# Side-chain swaps in a minibinder against a Frankliniella E2 enzyme

How should a binder cover a surface where charged and nonpolar groups lie side by side? On ubiquitin-conjugating enzyme E2 D2B-like from Frankliniella, the site spans a helix bearing arginines, alanines and methionine, along with neighbouring strands and loops. The binder has 89 residues.

Target sequence: MANIADRRLRIEMAQMATSPLPYARAKPREENIRIWDASVMGPVGSPYEGGKFNFTMTFYSDYPSRAPKVTFKTKIYHCNINPIGNVCLNILKMQADGGSWSSGMGVNSILLSMHQLLGEPNPDDPLVRSISQMYKKKRDEHDRIARRWTEEFAMGKATQK

Starting binder: QSPPGKGINKGLSGEEIAENLKKAKIIQKIMQKLAKEIQKLDKREYELDQSPKAKDPETQKEWKALAKATYKLAMTLFKLSEIKDDLES

Predicted structure:
């Protein structure tokens, strides 16, 4: 019976609706409480500033014992997020795999961690090695590219060539 | 879903904005009551799950009804939060 995950998610829905984060939103799909559409704003002072970045969270039947799978949707120039939407984020990994997920964490924890990851990339554990090398060796060039991608793909109006 | 800065109140008179904010306050009170009701139903659902009779067919039937009702209330709460956001934008 998948009641543990669904019960926890119903409580998190109420918490999210009554106490929304200023930089993030998340909402379950009407047809499936275990699939949530989420967005985070690019952190102020980062090359992602002004961008809205969309991702999905897919919750397993044993949530919150297991972290959800996160799939990034918005195209982004970031060393911890690859082109097919995989995200390398320590909170999403189980402790047995060297991560920091715990059952007390939830949707708000993931939104906070995602927002922090955008502002503070982890180049020592990259999913995209070419981007992490740019981040380490040519930071100004990295930030110019990341800002250009933010303007083109994350602001909703960047449809020009 | 409206981006920040493009809210329903843009271009409205001061009287129309005040009316929308009054509606938003009413919705907030309803949302607070729904959040309390959701907590109450969740507590009852937990009690049924911890009961010695948890596997009885009647207990399972009540448990499923509570889970369905709780989800319906949570979805209503989300819809109200979206309406409230629009009225305040």
């Amino acid at each position: 019976m998948a009641n543990i995950a669904d019960r926890r998610l119903r409580i998190e829905m109420a918490q999210m609706a009554t106490s929304p984060l200023p930089y993030a939103r998340a909402k379950p799909r009407e047809e499936n409480i275990r699939i949530w559409d989420a967005s985070v704003m690019g952190p102020v002072g980062s090359p992602y500033e002004g961008g809205k970045f969309n991702f999905t969270m897919t919750f397993y039947s044993d949530y919150p014992s297991r972290a959800p799978k996160v799939t990034f949707k918005t195209k982004i120039y970031h060393c911890n997020i690859n082109p097919i939407g995989n995200v390398c984020l320590n909170i999403l990994k189980m402790q047995a795999d060297g991560g920091s997920w715990s059952s007390g964490m939830g949707v708000n924890s993931i939104l906070l961690s995602m927002h922090q990851l955008l502002g503070e990339p982890n180049p020592d554990d990259p999913l995209v090695r070419s981007i992490s090398q740019m981040y380490k060796k040519k930071r100004d060039e990295h930030d110019r590219i990341a800002r250009r991608w933010t303007e083109e793909f994350a602001m909703g109006k960047a449809t020009q060539k | 879903q409206s981006p920040p800065g493009k809210g329903i109140n843009k271009g409205l008179s001061g009287e129309e904005i005040a009316e929308n904010l009054k509606k938003a306050k009413i919705i907030q009170k309803i949302m607070q009551k729904l959040a309390k009701e959701i907590q109450k139903l969740d507590k009852r659902e937990y009690e049924l799950d911890q009961s010695p009779k948890a596997k009885d067919p009647e207990t399972q039937k009540e448990w499923k009804a509570l889970a369905k009702a709780t989800y319906k209330l949570a979805m209503t709460l989300f819809k109200l939060s979206e309406i409230k956001d629009d009225l305040e934008s």

Every structure and binding effect described here is computed rather than measured. Swaps are always in the binder, and each variant is built on and compared with the reference, the best design so far.

## 1. Leu77Pro

Leu77, in binder helix 2, rests against target Ala14, Ala17 and Thr18. Bearing Leu77Pro, the binder is predicted to bind less strongly, so the start remains the reference. No reliable pose emerges; proline probably disrupts the helix.

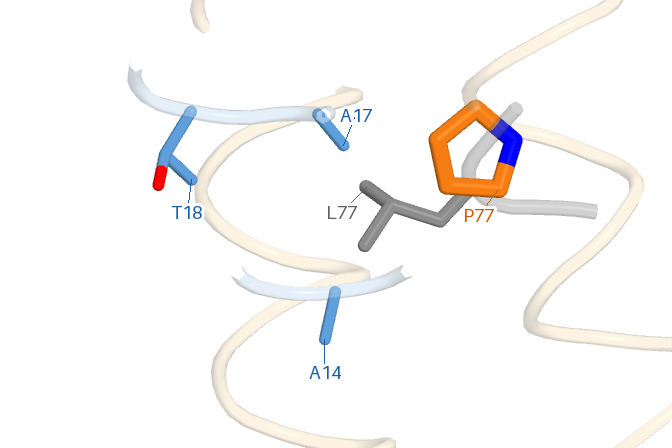
Leu77Pro beside target Ala14, Ala17 and Thr18, with the old side chain gray, the new one orange and target residues blue. These views use one predicted model apiece and draw its polar contacts as dashes; the text counts only contacts that most of the models share.

## 2. Lys79Ile

Lys79, in helix 2, forms a salt bridge with target Glu30. The variant's predicted affinity stays about level with the reference, and lysine stays. Isoleucine makes no lasting contact, suggesting that the bridge adds little.

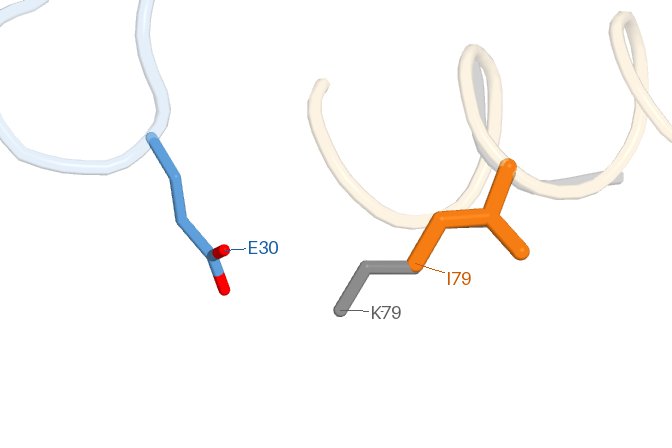
Lys79Ile beside target Glu30.

## 3. Thr70Asp/Phe78Ile

In helix 2, Thr70 touches target Arg10, while Phe78 lies against target Met13, Ala17, Lys27 and Pro28. According to the prediction, this variant binds worse than the reference, and both swaps are dropped. Its placement is uncertain. Losing the ring may leave a gap, but neither swap is tested alone.

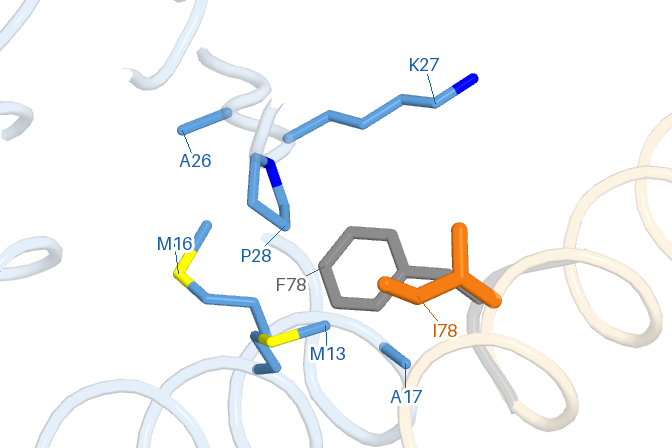
Phe78Ile, laid onto the earlier pose, among target Met13, Ala17, Lys27 and Pro28.

## 4. Glu45Arg/Tyr46His

Both helix 1 residues touch target Arg7, and Glu45 pairs with target Arg10. Once these swaps are made, the binder is expected to grip more loosely, so neither is kept. No dependable pose results. Repulsion between arginines is plausible, though the histidine could also contribute.

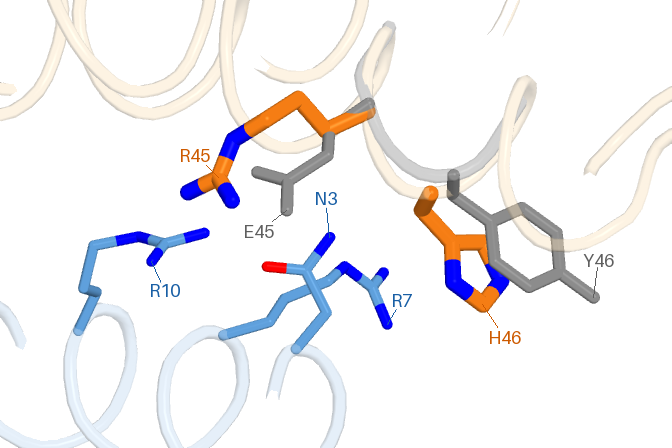
Glu45Arg/Tyr46His, laid onto the earlier pose, near target Asn3, Arg7 and Arg10.

## 5. Phe78Trp

Phe78 spans Met13 and Ala17 on the target's helix and Lys27 and Pro28 on its strand. For Phe78Trp, we'd expect weaker binding than the reference's, and phenylalanine stays. The variant cannot be placed confidently; perhaps the larger ring does not fit.

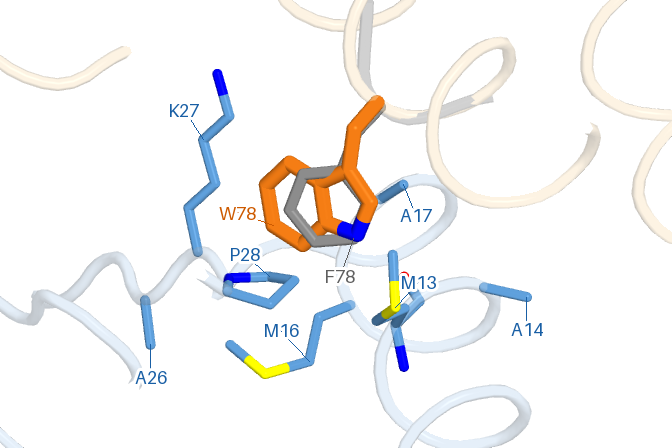
Phe78Trp among target Met13, Ala17, Lys27 and Pro28.

## 6. Pro4Phe

Pro4, in the binder's N-terminal loop, has no persistent target contact. Bearing Pro4Phe, the binder is predicted to bind far more strongly and becomes the reference.

Phe4 lies against target Tyr23, Ala24, Arg25 and Met41. Binder Pro3 also gains target Met41, binder Phe78 reaches target Ala26, and binder Gln28 hydrogen-bonds to the target's Thr18 backbone. The ring likely anchors the loop by burying nonpolar surface, extending the interface beyond the helices.

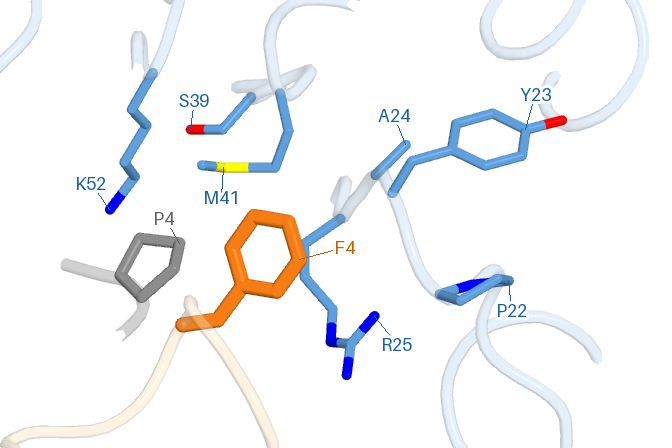
Pro4Phe, with the old binder laid onto the new pose, near target Tyr23, Ala24, Arg25 and Met41.

## 7. Ala67Gly

Ala67, in helix 2, only grazes target Arg10. The variant's computed affinity roughly matches the reference, which stands. Glycine grazes the same residue, so the methyl group seems dispensable.

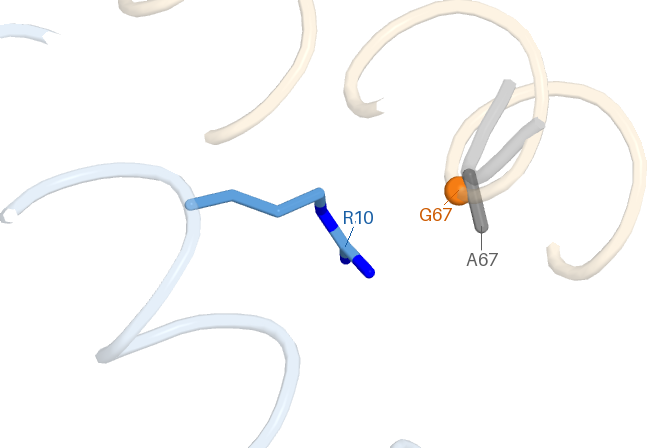
Ala67Gly beside target Arg10.

## 8. Pro3Lys

Loop residue Pro3 leans on target Met41. According to the prediction, Pro3Lys binds much like the reference, and proline stays. Lysine also touches Met41, perhaps because its hydrocarbon stem can stand in for the ring.

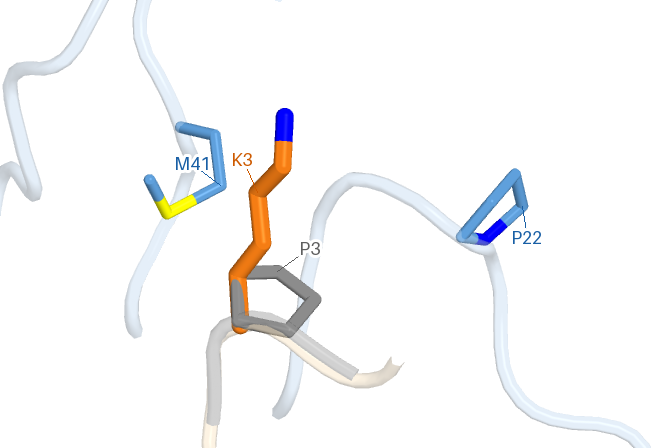
Pro3Lys near target Pro22 and Met41.

## 9. Phe4Lys

Phe4 covers target Tyr23, Ala24, Arg25 and Met41. Once Phe4Lys is made, the binder is expected to grip far more loosely, so phenylalanine stays. Lysine finds no stable partner, and binder Gln28 and Met31 lose target Thr18 and Ala17, respectively. A flexible cation probably suits this patch poorly, especially beside an arginine.

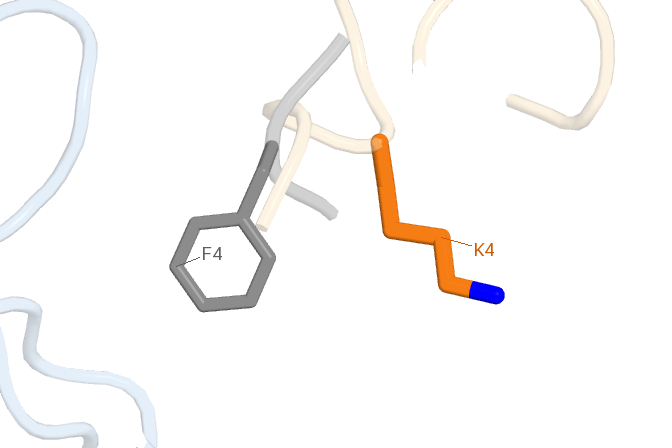
Phe4Lys, with the old binder laid onto the new pose and no target residue close enough to draw.

## 10. Ile38Phe

Ile38, in helix 1, contacts target Ala14. For Ile38Phe, we'd expect stronger binding, and this variant, which retains Phe4, becomes the reference.

The ring reaches target Arg10 and Ile11 as well as Ala14, and binder Thr70 trades packing for a hydrogen bond with Arg10. Binder Gln28 and Tyr71 lose hydrogen bonds to the target backbone at Thr18 and Arg29, but broader coverage of the helix apparently outweighs this.

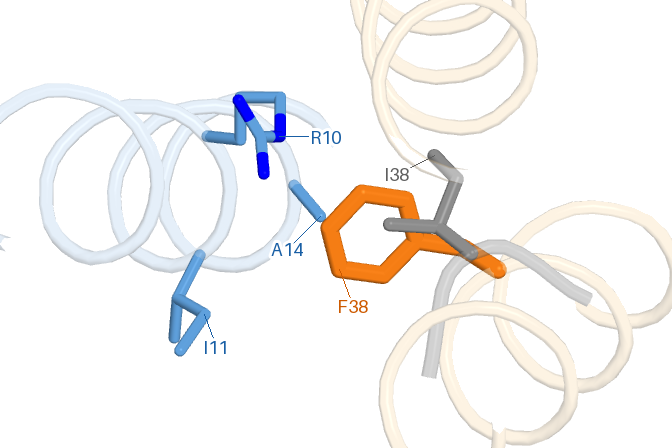
Ile38Phe beside target Arg10, Ile11 and Ala14.

## 11. Phe4Lys/Phe78Glu

Phe4's patch now includes target Ser39 and Lys52, while Phe78 meets target Met13, Ala17, Ala26, Lys27 and Pro28. Bearing both swaps, the binder is predicted to bind far less strongly, and neither is kept.

Lys4 holds no contact and Glu78 retains only Lys27. Binder Leu77 loses target Thr18, though binder Ser81 gains a hydrogen bond to the target's Ala17 backbone. Lost aromatic packing is the likely cause, but Glu78's share is unknown.

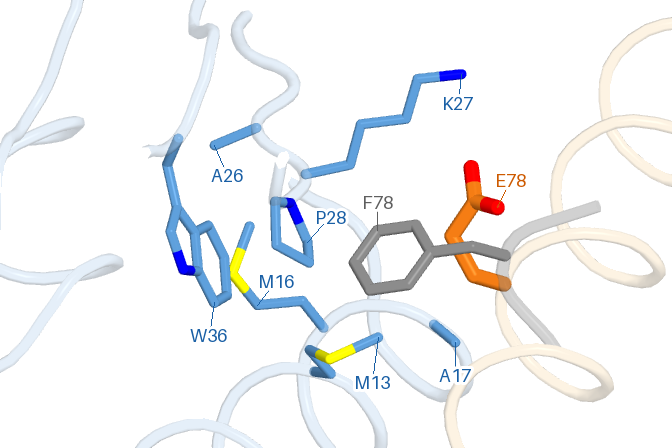
Phe78Glu among target Met13, Ala17, Ala26, Lys27 and Pro28.

## 12. Glu45Leu

Glu45 forms a salt bridge with target Arg10. The variant's predicted affinity sinks below the reference, so glutamate stays. Leucine scarcely reaches Arg10, which loses its hydrogen bond to binder Thr70 and pairs with binder Asp42 instead, among other shifts. The arginine seems best served by an acid at position 45.

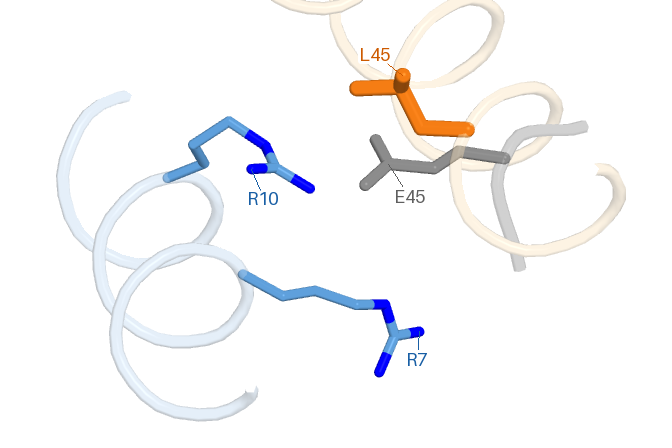
Glu45Leu near target Arg7 and Arg10.

## 13. Trp63Tyr

Trp63, in helix 2, touches target Met1 and Ala2. According to the prediction, Trp63Tyr binds about as well as the reference, which stands. Tyrosine keeps only Ala2, suggesting that packing against Met1 matters little.

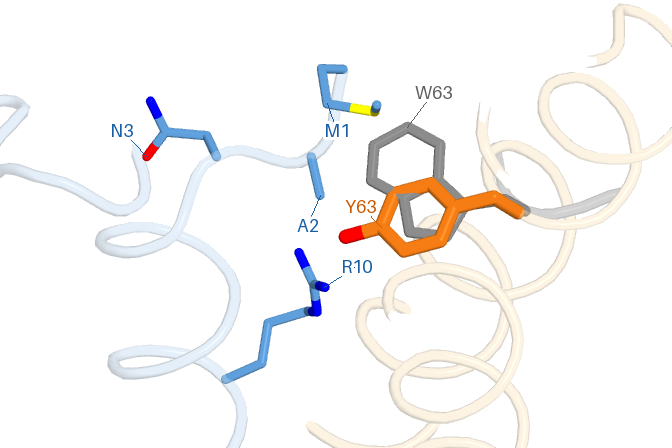
Trp63Tyr near target Met1, Ala2, Asn3 and Arg10.

## 14. Phe4Lys

This swap is now made alone on the Phe38 reference, where Phe4 contacts target Tyr23, Ala24, Arg25, Ser39, Met41 and Lys52. Once it is made, the modelled grip is far looser, and phenylalanine stays. Lysine again finds no partner, and binder Leu77 loses target Thr18. Phe38 apparently cannot replace the loop anchor.

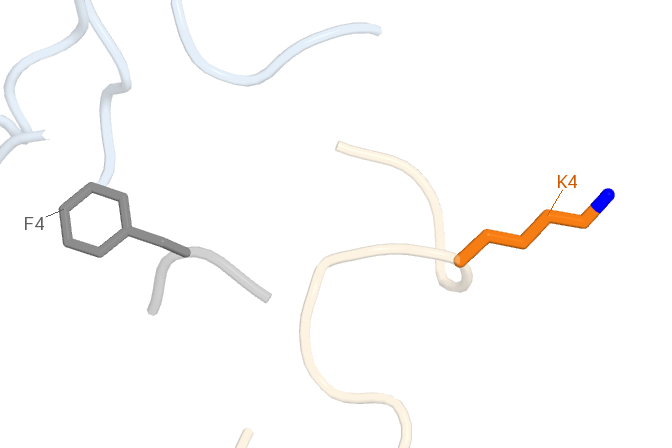
Phe4Lys, with the old binder laid onto the new pose and no target residue within drawing range.

## 15. Ala67Ile

Ala67 lies just within reach of target Arg10. For Ala67Ile, we'd expect binding on par with the reference's, so alanine stays. Isoleucine settles against Arg10, while binder Met75 loses target Glu30. With glycine also tolerated, size seems unimportant here.

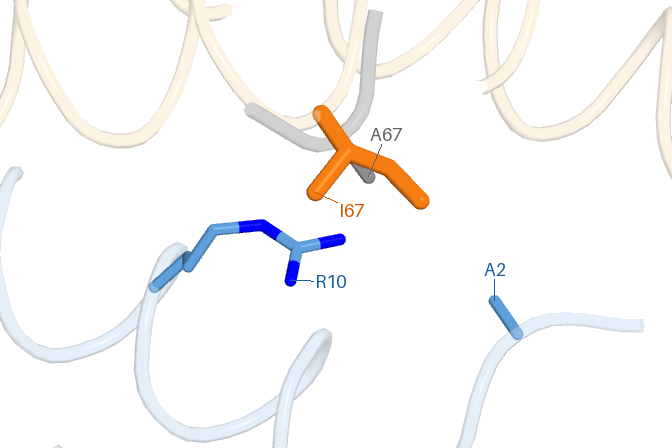
Ala67Ile near target Ala2 and Arg10.

## 16. Tyr71Met

Tyr71, in helix 2, contacts target Arg10, Met13 and Ile33 and hydrogen-bonds to the target's Glu30 backbone. Bearing Tyr71Met, the binder has about the same predicted strength, and tyrosine stays. Methionine keeps only Arg10 and Ile33; the contacts do not explain why the losses cost so little.

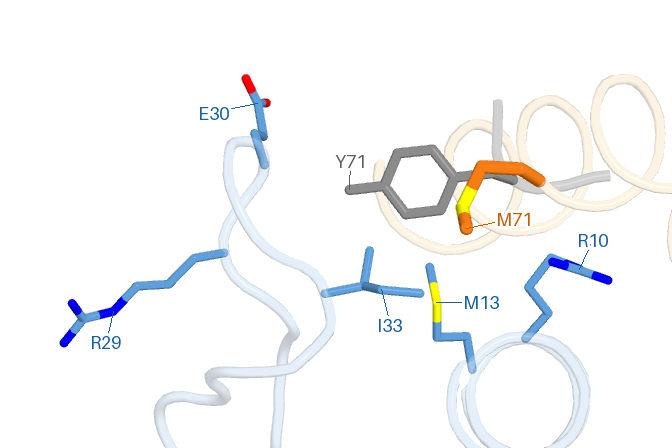
Tyr71Met among target Arg10, Met13, Glu30 and Ile33.

## 17. Asp85Tyr

Asp85, late in helix 2, forms a salt bridge with target Arg25. The variant's computed affinity falls below the reference, so aspartate stays. Tyrosine only brushes Arg25, and binder Leu77 and Phe78 lose target Thr18 and Ala17, respectively. The charge pair may help seat this end of the helix.

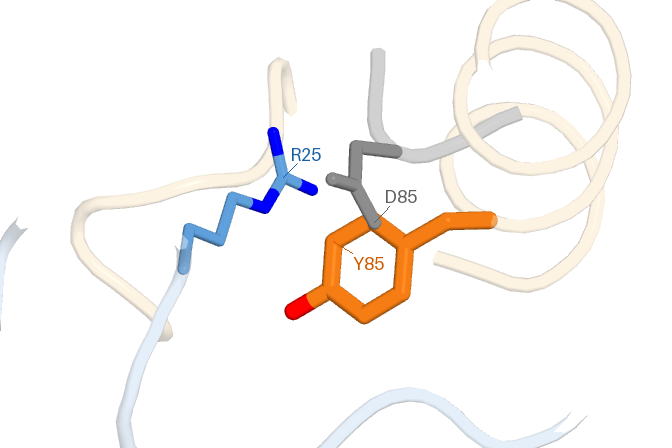
Asp85Tyr beside target Arg25.

## 18. Ala35Tyr/Trp63Met

Ala35, in helix 1, hardly reaches target Thr18, while Trp63 touches target Met1 and Ala2. According to the prediction, this variant binds better than the reference, and both swaps are kept.

Tyr35 covers target Ala14, Gln15 and Thr18, and Met63 retains Ala2. Binder Gln28 regains its hydrogen bond to the Thr18 backbone, while binder Leu77 loses that residue. The added tyrosine packing is a plausible cause, but neither swap is isolated.

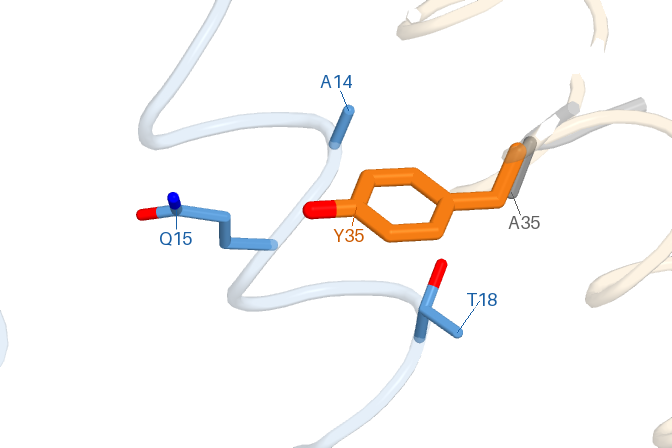
Ala35Tyr beside target Ala14, Gln15 and Thr18.

## What this target wants from a binder

The best design carries Pro4Phe/Ala35Tyr/Ile38Phe/Trp63Met and is predicted to bind far better than the start.

Final binder: QSPFGKGINKGLSGEEIAENLKKAKIIQKIMQKLYKEFQKLDKREYELDQSPKAKDPETQKEMKALAKATYKLAMTLFKLSEIKDDLES

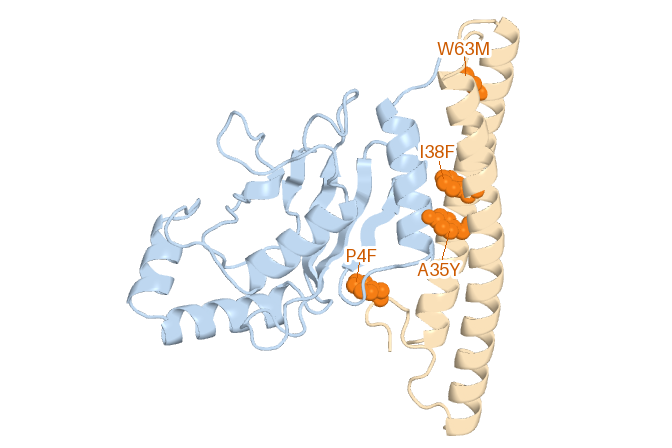
The final complex, with the target pale blue, the binder pale orange and side chains that differ from the start as orange spheres.

The predictions favor phenylalanine at three binder positions: 4, against target Tyr23, Ala24, Arg25 and Met41; 38, over target Arg10, Ile11 and Ala14; and 78, between target Met13 and Pro28. Tyr35 extends coverage of the target helix, though it is favored only as tested, together with Met63.

Around this packing, they favor acids facing arginines: binder Glu45 with target Arg10, and binder Asp85 with target Arg25. Binder Asp42 and Glu82 also pair with target Arg7 and Lys27, but are untested. Binder positions 3, 63, 67, 71 and 79 tolerate the swaps tried.

The predictions disfavor lysine at position 4 most clearly, along with tryptophan at 78, proline within the helix at 77, and replacing the acids at 45 and 85 with leucine and tyrosine.